Q: The target is a bacterial toxin-antitoxin system protein, or possibly one domain of it: MNMIYATYNIHHNSIDVYTHAGYFLRIDCNKAEEGLKTTPCSECALNALAIDEPLEYARLYLEGNMQMWVDAEDSLELW

The starting design is a 74-residue minibinder: SNSVLVDGDEVLTEFDAMLIVEPPIDGRIVTFYLRDDRISVEIEGRATPDEARRIRREEGERIFDEVRDEILNN

Structure prediction before any mutation:
């Protein structure tokens, strides 16, 4: 098991990830969410993900799957 | 201290992601910035422009890949 720690940083509006061997990655949430097509519901869900599941947020970002995740959230909510 | 940036002073104020390498590489603090799929490098201390470009190309891509893989596989 690797010692990865991720947290939401309200002061930078960022996901801060501390990895094995001392790497520090900061993902700017403003830039990561730029251009995403959201609704009020999916935007709320994404904000909650950043705060409550920052590591999962980082995974979606690095995979390039944020828009697909948002679309899935909107499809479940709106249906 | 002396810092070298490759491909953009504005990257320091606006970036998609930032990666700091700790502990220092050969006593130098190295920071990588990602913007629009381009990597820029900031090296504190004494570094030539050629040294910075090599570090960006050789270390930046490797370290981003390592960090990405660690996050995605854990």
């Amino acid at each position: 098991m690797n010692m990865i720690y991720a947290t939401y940083n309200i002061h930078h509006n960022s996901i801060d990830v501390y990895t094995h061997a001392g790497y520090f990655l900061r993902i700017d949430c403003n830039k990561a969410e730029e251009g995403l097509k959201t609704t009020p519901c999916s935007e709320c869900a994404l904000n909650a993900l950043a705060i409550d599941e920052p590591l999962e947020y980082a995974r979606l970002y690095l995979e390039g799957n944020m828009q697909m995740w948002v679309d899935a959230e909107d499809s479940l909510e709106l249906w | 201290s002396n810092s070298v940036l490759v491909d953009g002073d504005e990257v320091l104020t606006e970036f998609d992601a930032m990666l700091i390498v700790e502990p220092p590489i050969d006593g130098r603090i190295v920071t990588f910035y990602l913007r629009d799929d381009r990597i820029s490098v900031e090296i504190e201390g004494r570094a030539t422009p050629d040294e910075a470009r090599r570090i960006r190309r050789e270390e930046g891509e490797r370290i981003f890949d390592e960090v990405r893989d660690e996050i995605l596989n854990n």

Where do the two meet?

A: All the structures and outcomes here are computed predictions, not experimental measurements. The binder's second strand pairs with the target through backbone hydrogen bonds, from Met18, Ile20 and Glu22 to the target's Arg26, Phe24 and Gly22. The binder's helix lays Val67 against target Tyr23 and Leu25, Ile71 against target Val17 and Leu62, and Leu72 against target Arg59 and Glu63. A binder loop reaches the target's Asp28 and Lys31.

Q: The first round swaps in P23A on the binder. Worth it?

A: Probably, yes. A gain in binding is predicted. Binder Pro23 only grazes target Ala21, whereas alanine rests against target Tyr23. The pose shifts, and binder Met18 changes its backbone partner from target Arg26 to Asp28. Proline restricts the backbone and lacks an amide hydrogen, so removing it may let the strand settle better. This becomes the best design so far.

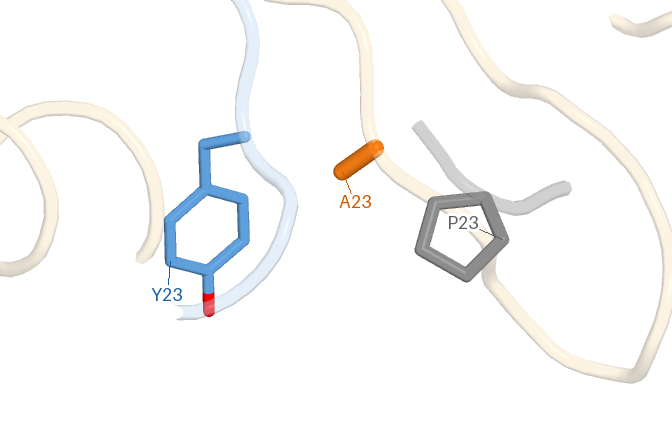
P23A beside target Tyr23, with the old binder overlaid on the new pose, the old side chain gray, the new one orange and target residues blue. Each close-up shows one of several predicted models, with close polar atoms joined by dashes; the text follows the consensus of the predictions, so the two can differ.

Q: What's the verdict on adding E66F?

A: Neutral, with predicted binding about the same. Binder Glu66 both touches target Tyr23 and hydrogen-bonds to it, while phenylalanine keeps only the packing. Contact between the rings may offset the missing bond. The swap is not kept.

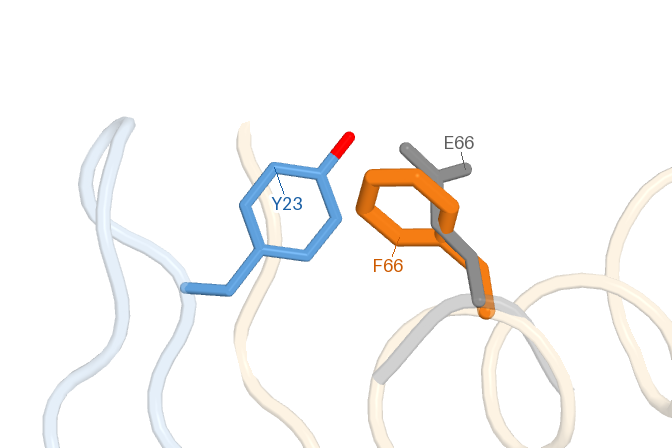
E66F next to target Tyr23.

Q: True or false: L19V+L72H strengthens binding.

A: False; modelled binding gets weaker. Binder Leu19 reaches target Leu25, Ile27 and Tyr61, but the shorter valine keeps only Tyr61. At binder position 72, histidine trades leucine's packing against target Arg59, Leu62 and Glu63 for a hydrogen bond to Glu63. Reduced nonpolar contact is a likely cause, though either swap could be responsible.

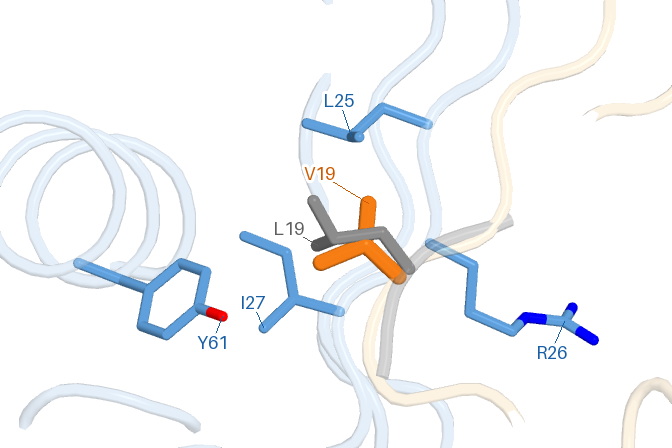
L19V with target Leu25, Arg26, Ile27 and Tyr61.

Q: What is the expected outcome of P24L+E70N?

A: Probably greatly diminished binding. Beforehand, binder Pro24 just brushes target Gly22, while binder Glu70 hydrogen-bonds to target Thr19 and the backbone of His20 and Ala21. Afterwards, the binder cannot be placed reliably, so its new contacts are unknown. The shorter, neutral asparagine might fail to hold that network, but losing the proline could also matter.

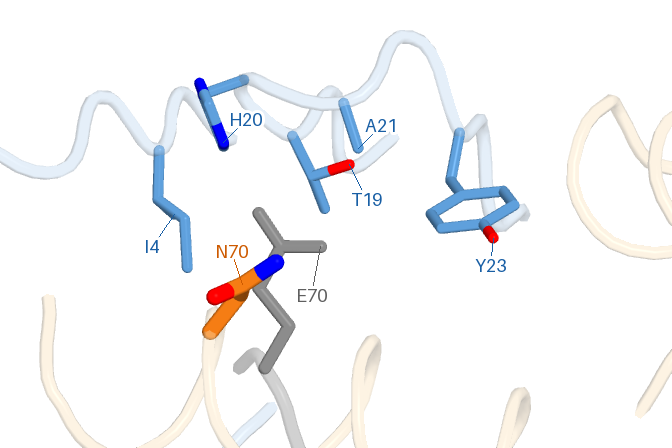
E70N with target Ile4, Thr19, His20, Ala21 and Tyr23.

Q: How about V67F? Is it worth making?

A: Probably not; binding is predicted to fall sharply. Binder Val67 sits against target Tyr23 and Leu25. Phenylalanine reaches target Thr19 and Phe24 as well, but binder Glu66 and Glu70 lose their hydrogen bonds to target Tyr23 and Thr19. The ring seems too bulky here, making more contact at its neighbours' expense.

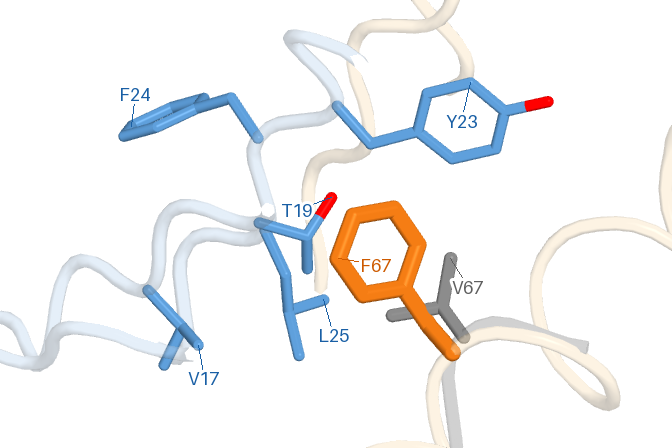
V67F among target Val17, Thr19, Tyr23, Phe24 and Leu25.

Q: What's the verdict on D9E+D16S?

A: Neutral. Computed binding is essentially unchanged. Binder position 9 has no lasting contact with the target either way. Serine removes binder Asp16's salt bridge to target Lys31, while the backbone of binder Phe15 gains a hydrogen bond to that lysine. The bridge therefore looks replaceable.

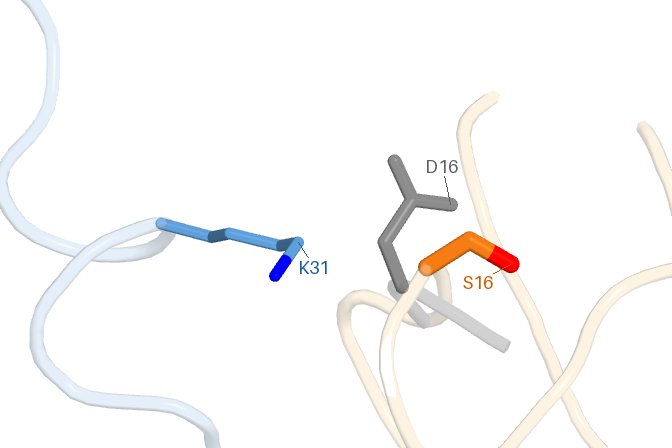
D16S near target Lys31.

Q: True or false: I20W+L72A improves binding.

A: False; predicted binding is far weaker. Tryptophan at binder position 20 keeps isoleucine's backbone bond and packing with target Arg26. Alanine at 72 scarcely reaches target Arg59 and Glu63 and loses Leu62, as does the hydrogen bond from binder Arg68. Losing the leucine plausibly loosens the helix, although a cost from tryptophan cannot be excluded.

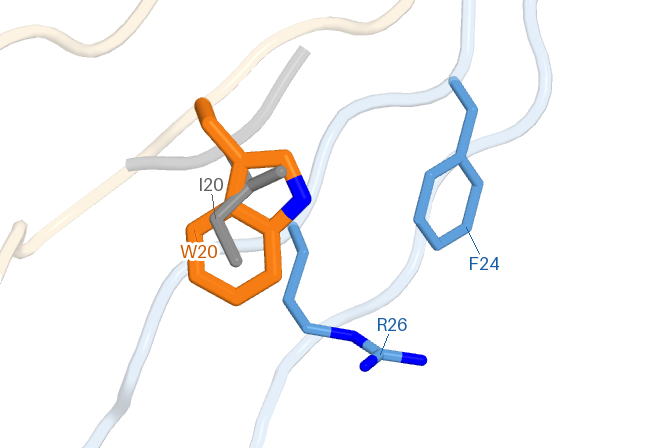
I20W beside target Phe24 and Arg26.

Q: What should I expect from M18D?

A: Probably unchanged binding. Binder Met18 pairs with the backbone of target Asp28 and lies against Lys31 and Tyr61. Aspartate makes only glancing contact with them, and the contacts do not explain why that costs so little. The best design so far still carries P23A alone.

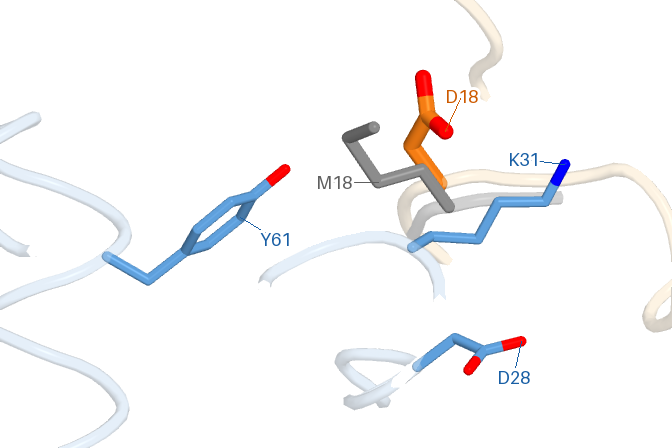
M18D with target Asp28, Lys31 and Tyr61.

Q: This round brings I20S+A23I. Worth it?

A: Probably not; a large drop in binding is predicted. Serine at binder position 20 retains the backbone bond to target Arg26 but gives up isoleucine's packing there. Isoleucine at binder position 23 touches target Tyr23, as alanine does. The branched side chain may fit poorly at 23, or serine may support the strand less well; the pair cannot separate these.

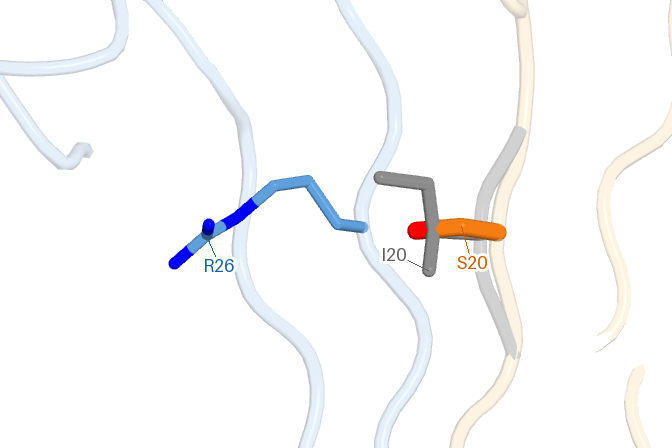
I20S next to target Arg26.

Q: And the verdict on V67T+I71Q?

A: Strongly unfavourable, with much weaker binding expected. Binder Val67 and Ile71 cover a largely nonpolar patch that includes target Val17, Tyr23, Leu25 and Leu62. With both made polar, no dependable pose emerges. Burying polar groups without hydrogen-bond partners is costly, which could account for the result at either position.

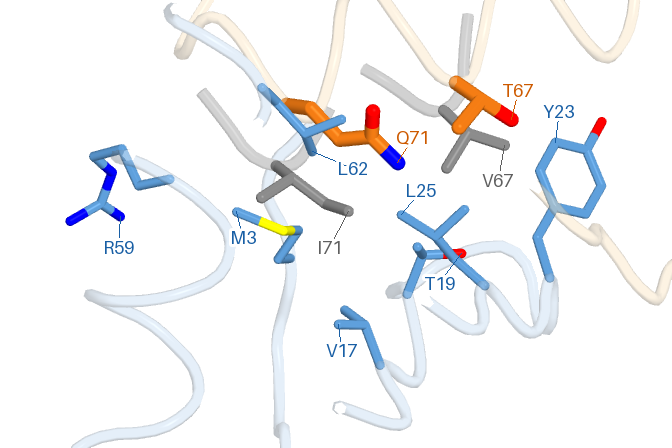
V67T+I71Q with target residues including Val17, Tyr23, Leu25, Arg59 and Leu62.

Q: True or false: I20T+V21I strengthens binding.

A: True, predicted binding improves. Binder Val21 only skims target Phe24 and Leu25, while the longer isoleucine packs against Leu25. Binder Thr20 loses the packing with target Arg26 but keeps the backbone bond. Nearby, target Lys31 exchanges its salt bridge with binder Asp16 for contacts with binder Phe15 and Arg35, and Arg35 forms a salt bridge with target Glu34.

Isoleucine may fill spare room while threonine, which favors strands, preserves the pairing, but neither is tested alone. Both join P23A in the best design so far.

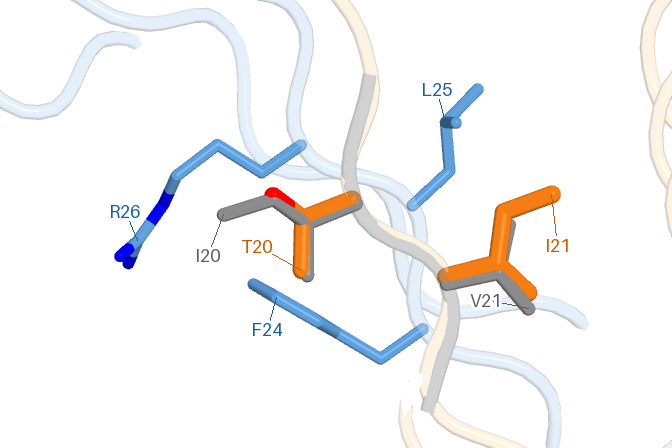
I20T+V21I along target Phe24, Leu25 and Arg26.

Q: What is the expected outcome of I71V on that design?

A: Probably little change in binding. Valine at binder position 71 loses isoleucine's contact with target Val17, yet still touches Leu62 and hydrogen-bonds through its backbone to Arg59. A slightly smaller nonpolar side chain appears sufficient. With no gain, Ile71 stays.

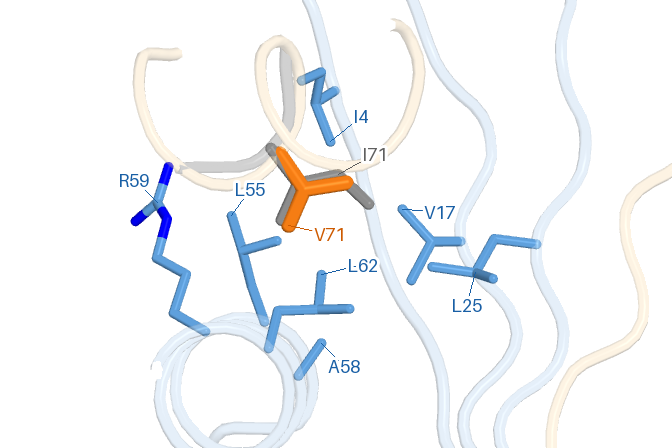
I71V with target residues including Val17, Arg59 and Leu62.

Q: Is A17G+R56V worth it?

A: Probably not; binding is predicted to fall steeply. Binder position 17 lightly touches target Asp28 and Lys31 before and after, and binder position 56 makes no steady contact. However, binder Phe15 and Arg35 lose their target contacts as the Asp16 salt bridge returns. Glycine might make the loop too flexible, or valine might destabilize the helix.

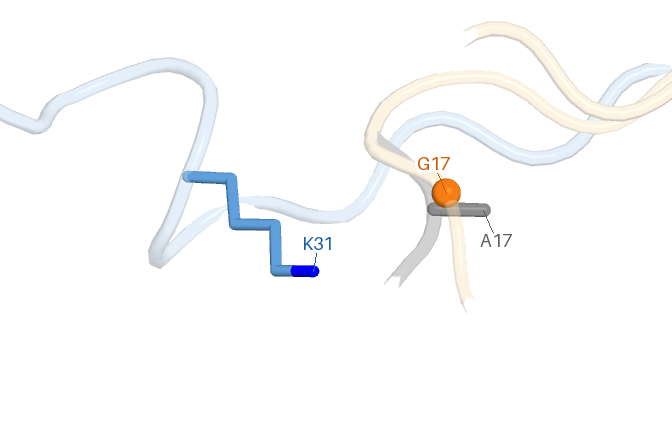
A17G near target Lys31.

Q: What's the verdict on A17G+I71V?

A: Unfavourable, with far weaker modelled binding. Binder Val71 behaves as it does alone, and binder Gly17 only grazes target Lys31. Again, binder Phe15 and Arg35 let go of the target. Since I71V is neutral by itself, glycine is the likely cause. The binder's Ala17 may help shape the loop despite hardly meeting the target.

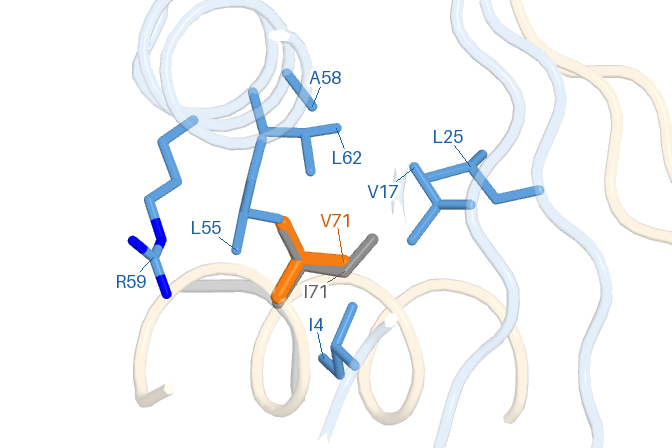
I71V, from this pair, with target residues including Val17, Arg59 and Leu62.

Q: True or false: D16P+I71V tightens binding.

A: False; computed binding weakens. Binder Val71 again gives up target Val17, and binder Pro16, like aspartate, just brushes target Lys31. The binder's Phe15 and Arg35 contacts disappear. Serine at 16 is tolerated in an earlier round, so proline's backbone constraint is a likelier cause than the missing charge.

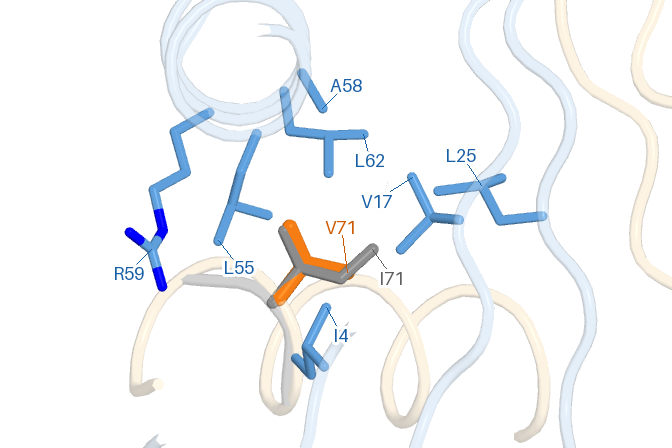
I71V amid target residues including Val17, Leu25, Arg59 and Leu62.

Q: What outcome is expected for E22I?

A: Probably unchanged binding. Glutamate and isoleucine at binder position 22 both pair with the backbone of target Phe24 and lean against that residue. Neither contact needs a charge, which may explain the tolerance. Glu22 is retained.

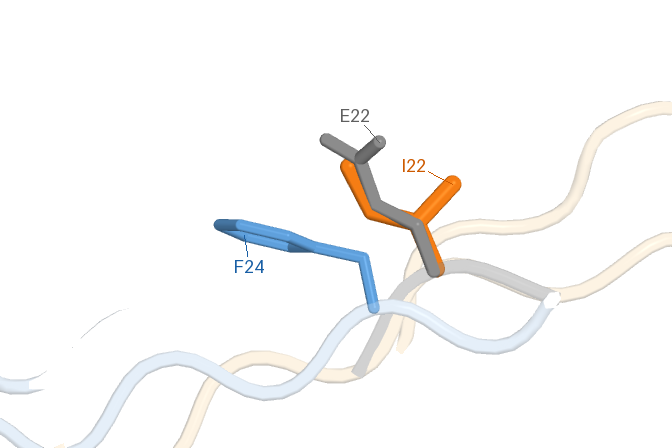
E22I beside target Phe24.

Q: Would I21E be worth making?

A: Probably not; a large loss of binding is predicted. Binder Ile21 rests on target Leu25, whereas glutamate finds no stable contact, and binder Phe15 and Arg35 also disengage. A charged group is presumably a poor match for this nonpolar surface. Neighbouring strand side chains point opposite ways, which may be why glutamate suits position 22 but not 21.

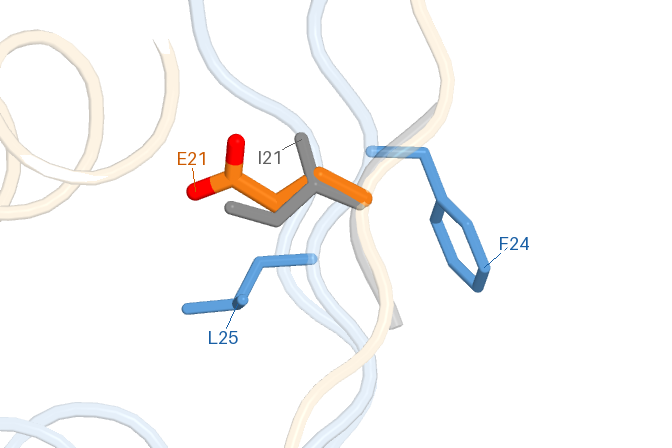
I21E with target Phe24 and Leu25.

Q: What's the verdict on M18W?

A: Neutral, with no real change in binding predicted. Tryptophan at binder position 18 keeps methionine's backbone bond to target Asp28 and its contact with Lys31, but not Tyr61. Binder Arg35 also loses target Lys31 and Glu34, suggesting that those contacts alone do not explain the earlier drops. Met18 stays.

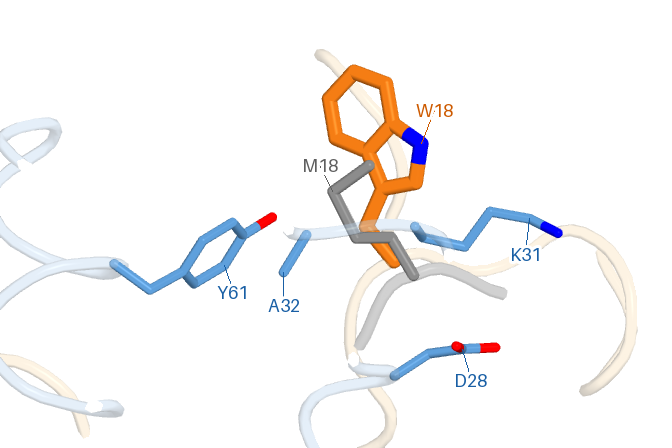
M18W among target Asp28, Lys31, Ala32 and Tyr61.

Q: True or false: I21L+A52V strengthens binding.

A: False; predicted binding is essentially unchanged. Leucine at binder position 21 meets target Leu25 as isoleucine does, and binder position 52 has no steady target contact either way. Binder Glu66 loses its hydrogen bond to target Tyr23, and binder Glu70 those to target Thr19 and His20, so these bonds seem dispensable here.

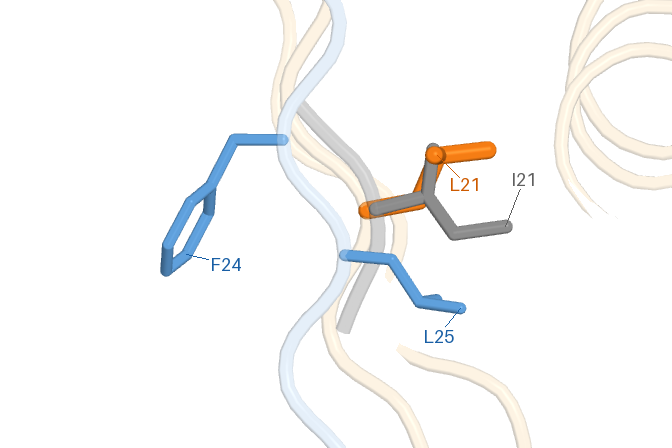
I21L next to target Phe24 and Leu25.

Q: Which design comes out best overall?

A: The one carrying I20T+V21I+P23A, which is predicted to bind far better than the start and has a confidently modelled interface. Its sequence is: SNSVLVDGDEVLTEFDAMLTIEAPIDGRIVTFYLRDDRISVEIEGRATPDEARRIRREEGERIFDEVRDEILNN

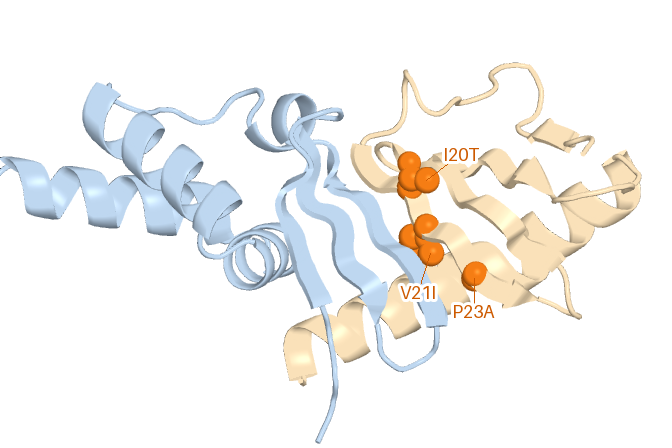
The whole final complex, with the target pale blue, the binder pale orange and the side chains that differ from the start as orange spheres.

Q: So what does this target want from a binder?

A: The predictions favor a binder strand whose positions 18, 20 and 22 pair with the backbone of target Asp28, Arg26 and Phe24. Side chains can vary at 18 and 22. The favored strand has leucine at 19, threonine at 20, isoleucine or leucine at 21 against target Leu25, and a small alanine at 23 against target Tyr23.

On the binder's helix, they favor nonpolar side chains of moderate size: valine at 67, isoleucine or valine at 71, and leucine at 72, together covering target Tyr23, Leu25 and Leu62. Binder Glu70 adds hydrogen bonds around target Thr19, though not all appear necessary.

The clearest things to avoid in the binder are a negative charge at 21 and a bulky ring at 67, followed by glycine at 17 and proline at 16. Shrinking Leu19, replacing Leu72 or Glu70, enlarging Ala23 and making 67 and 71 polar also look risky, but that evidence comes only from paired swaps.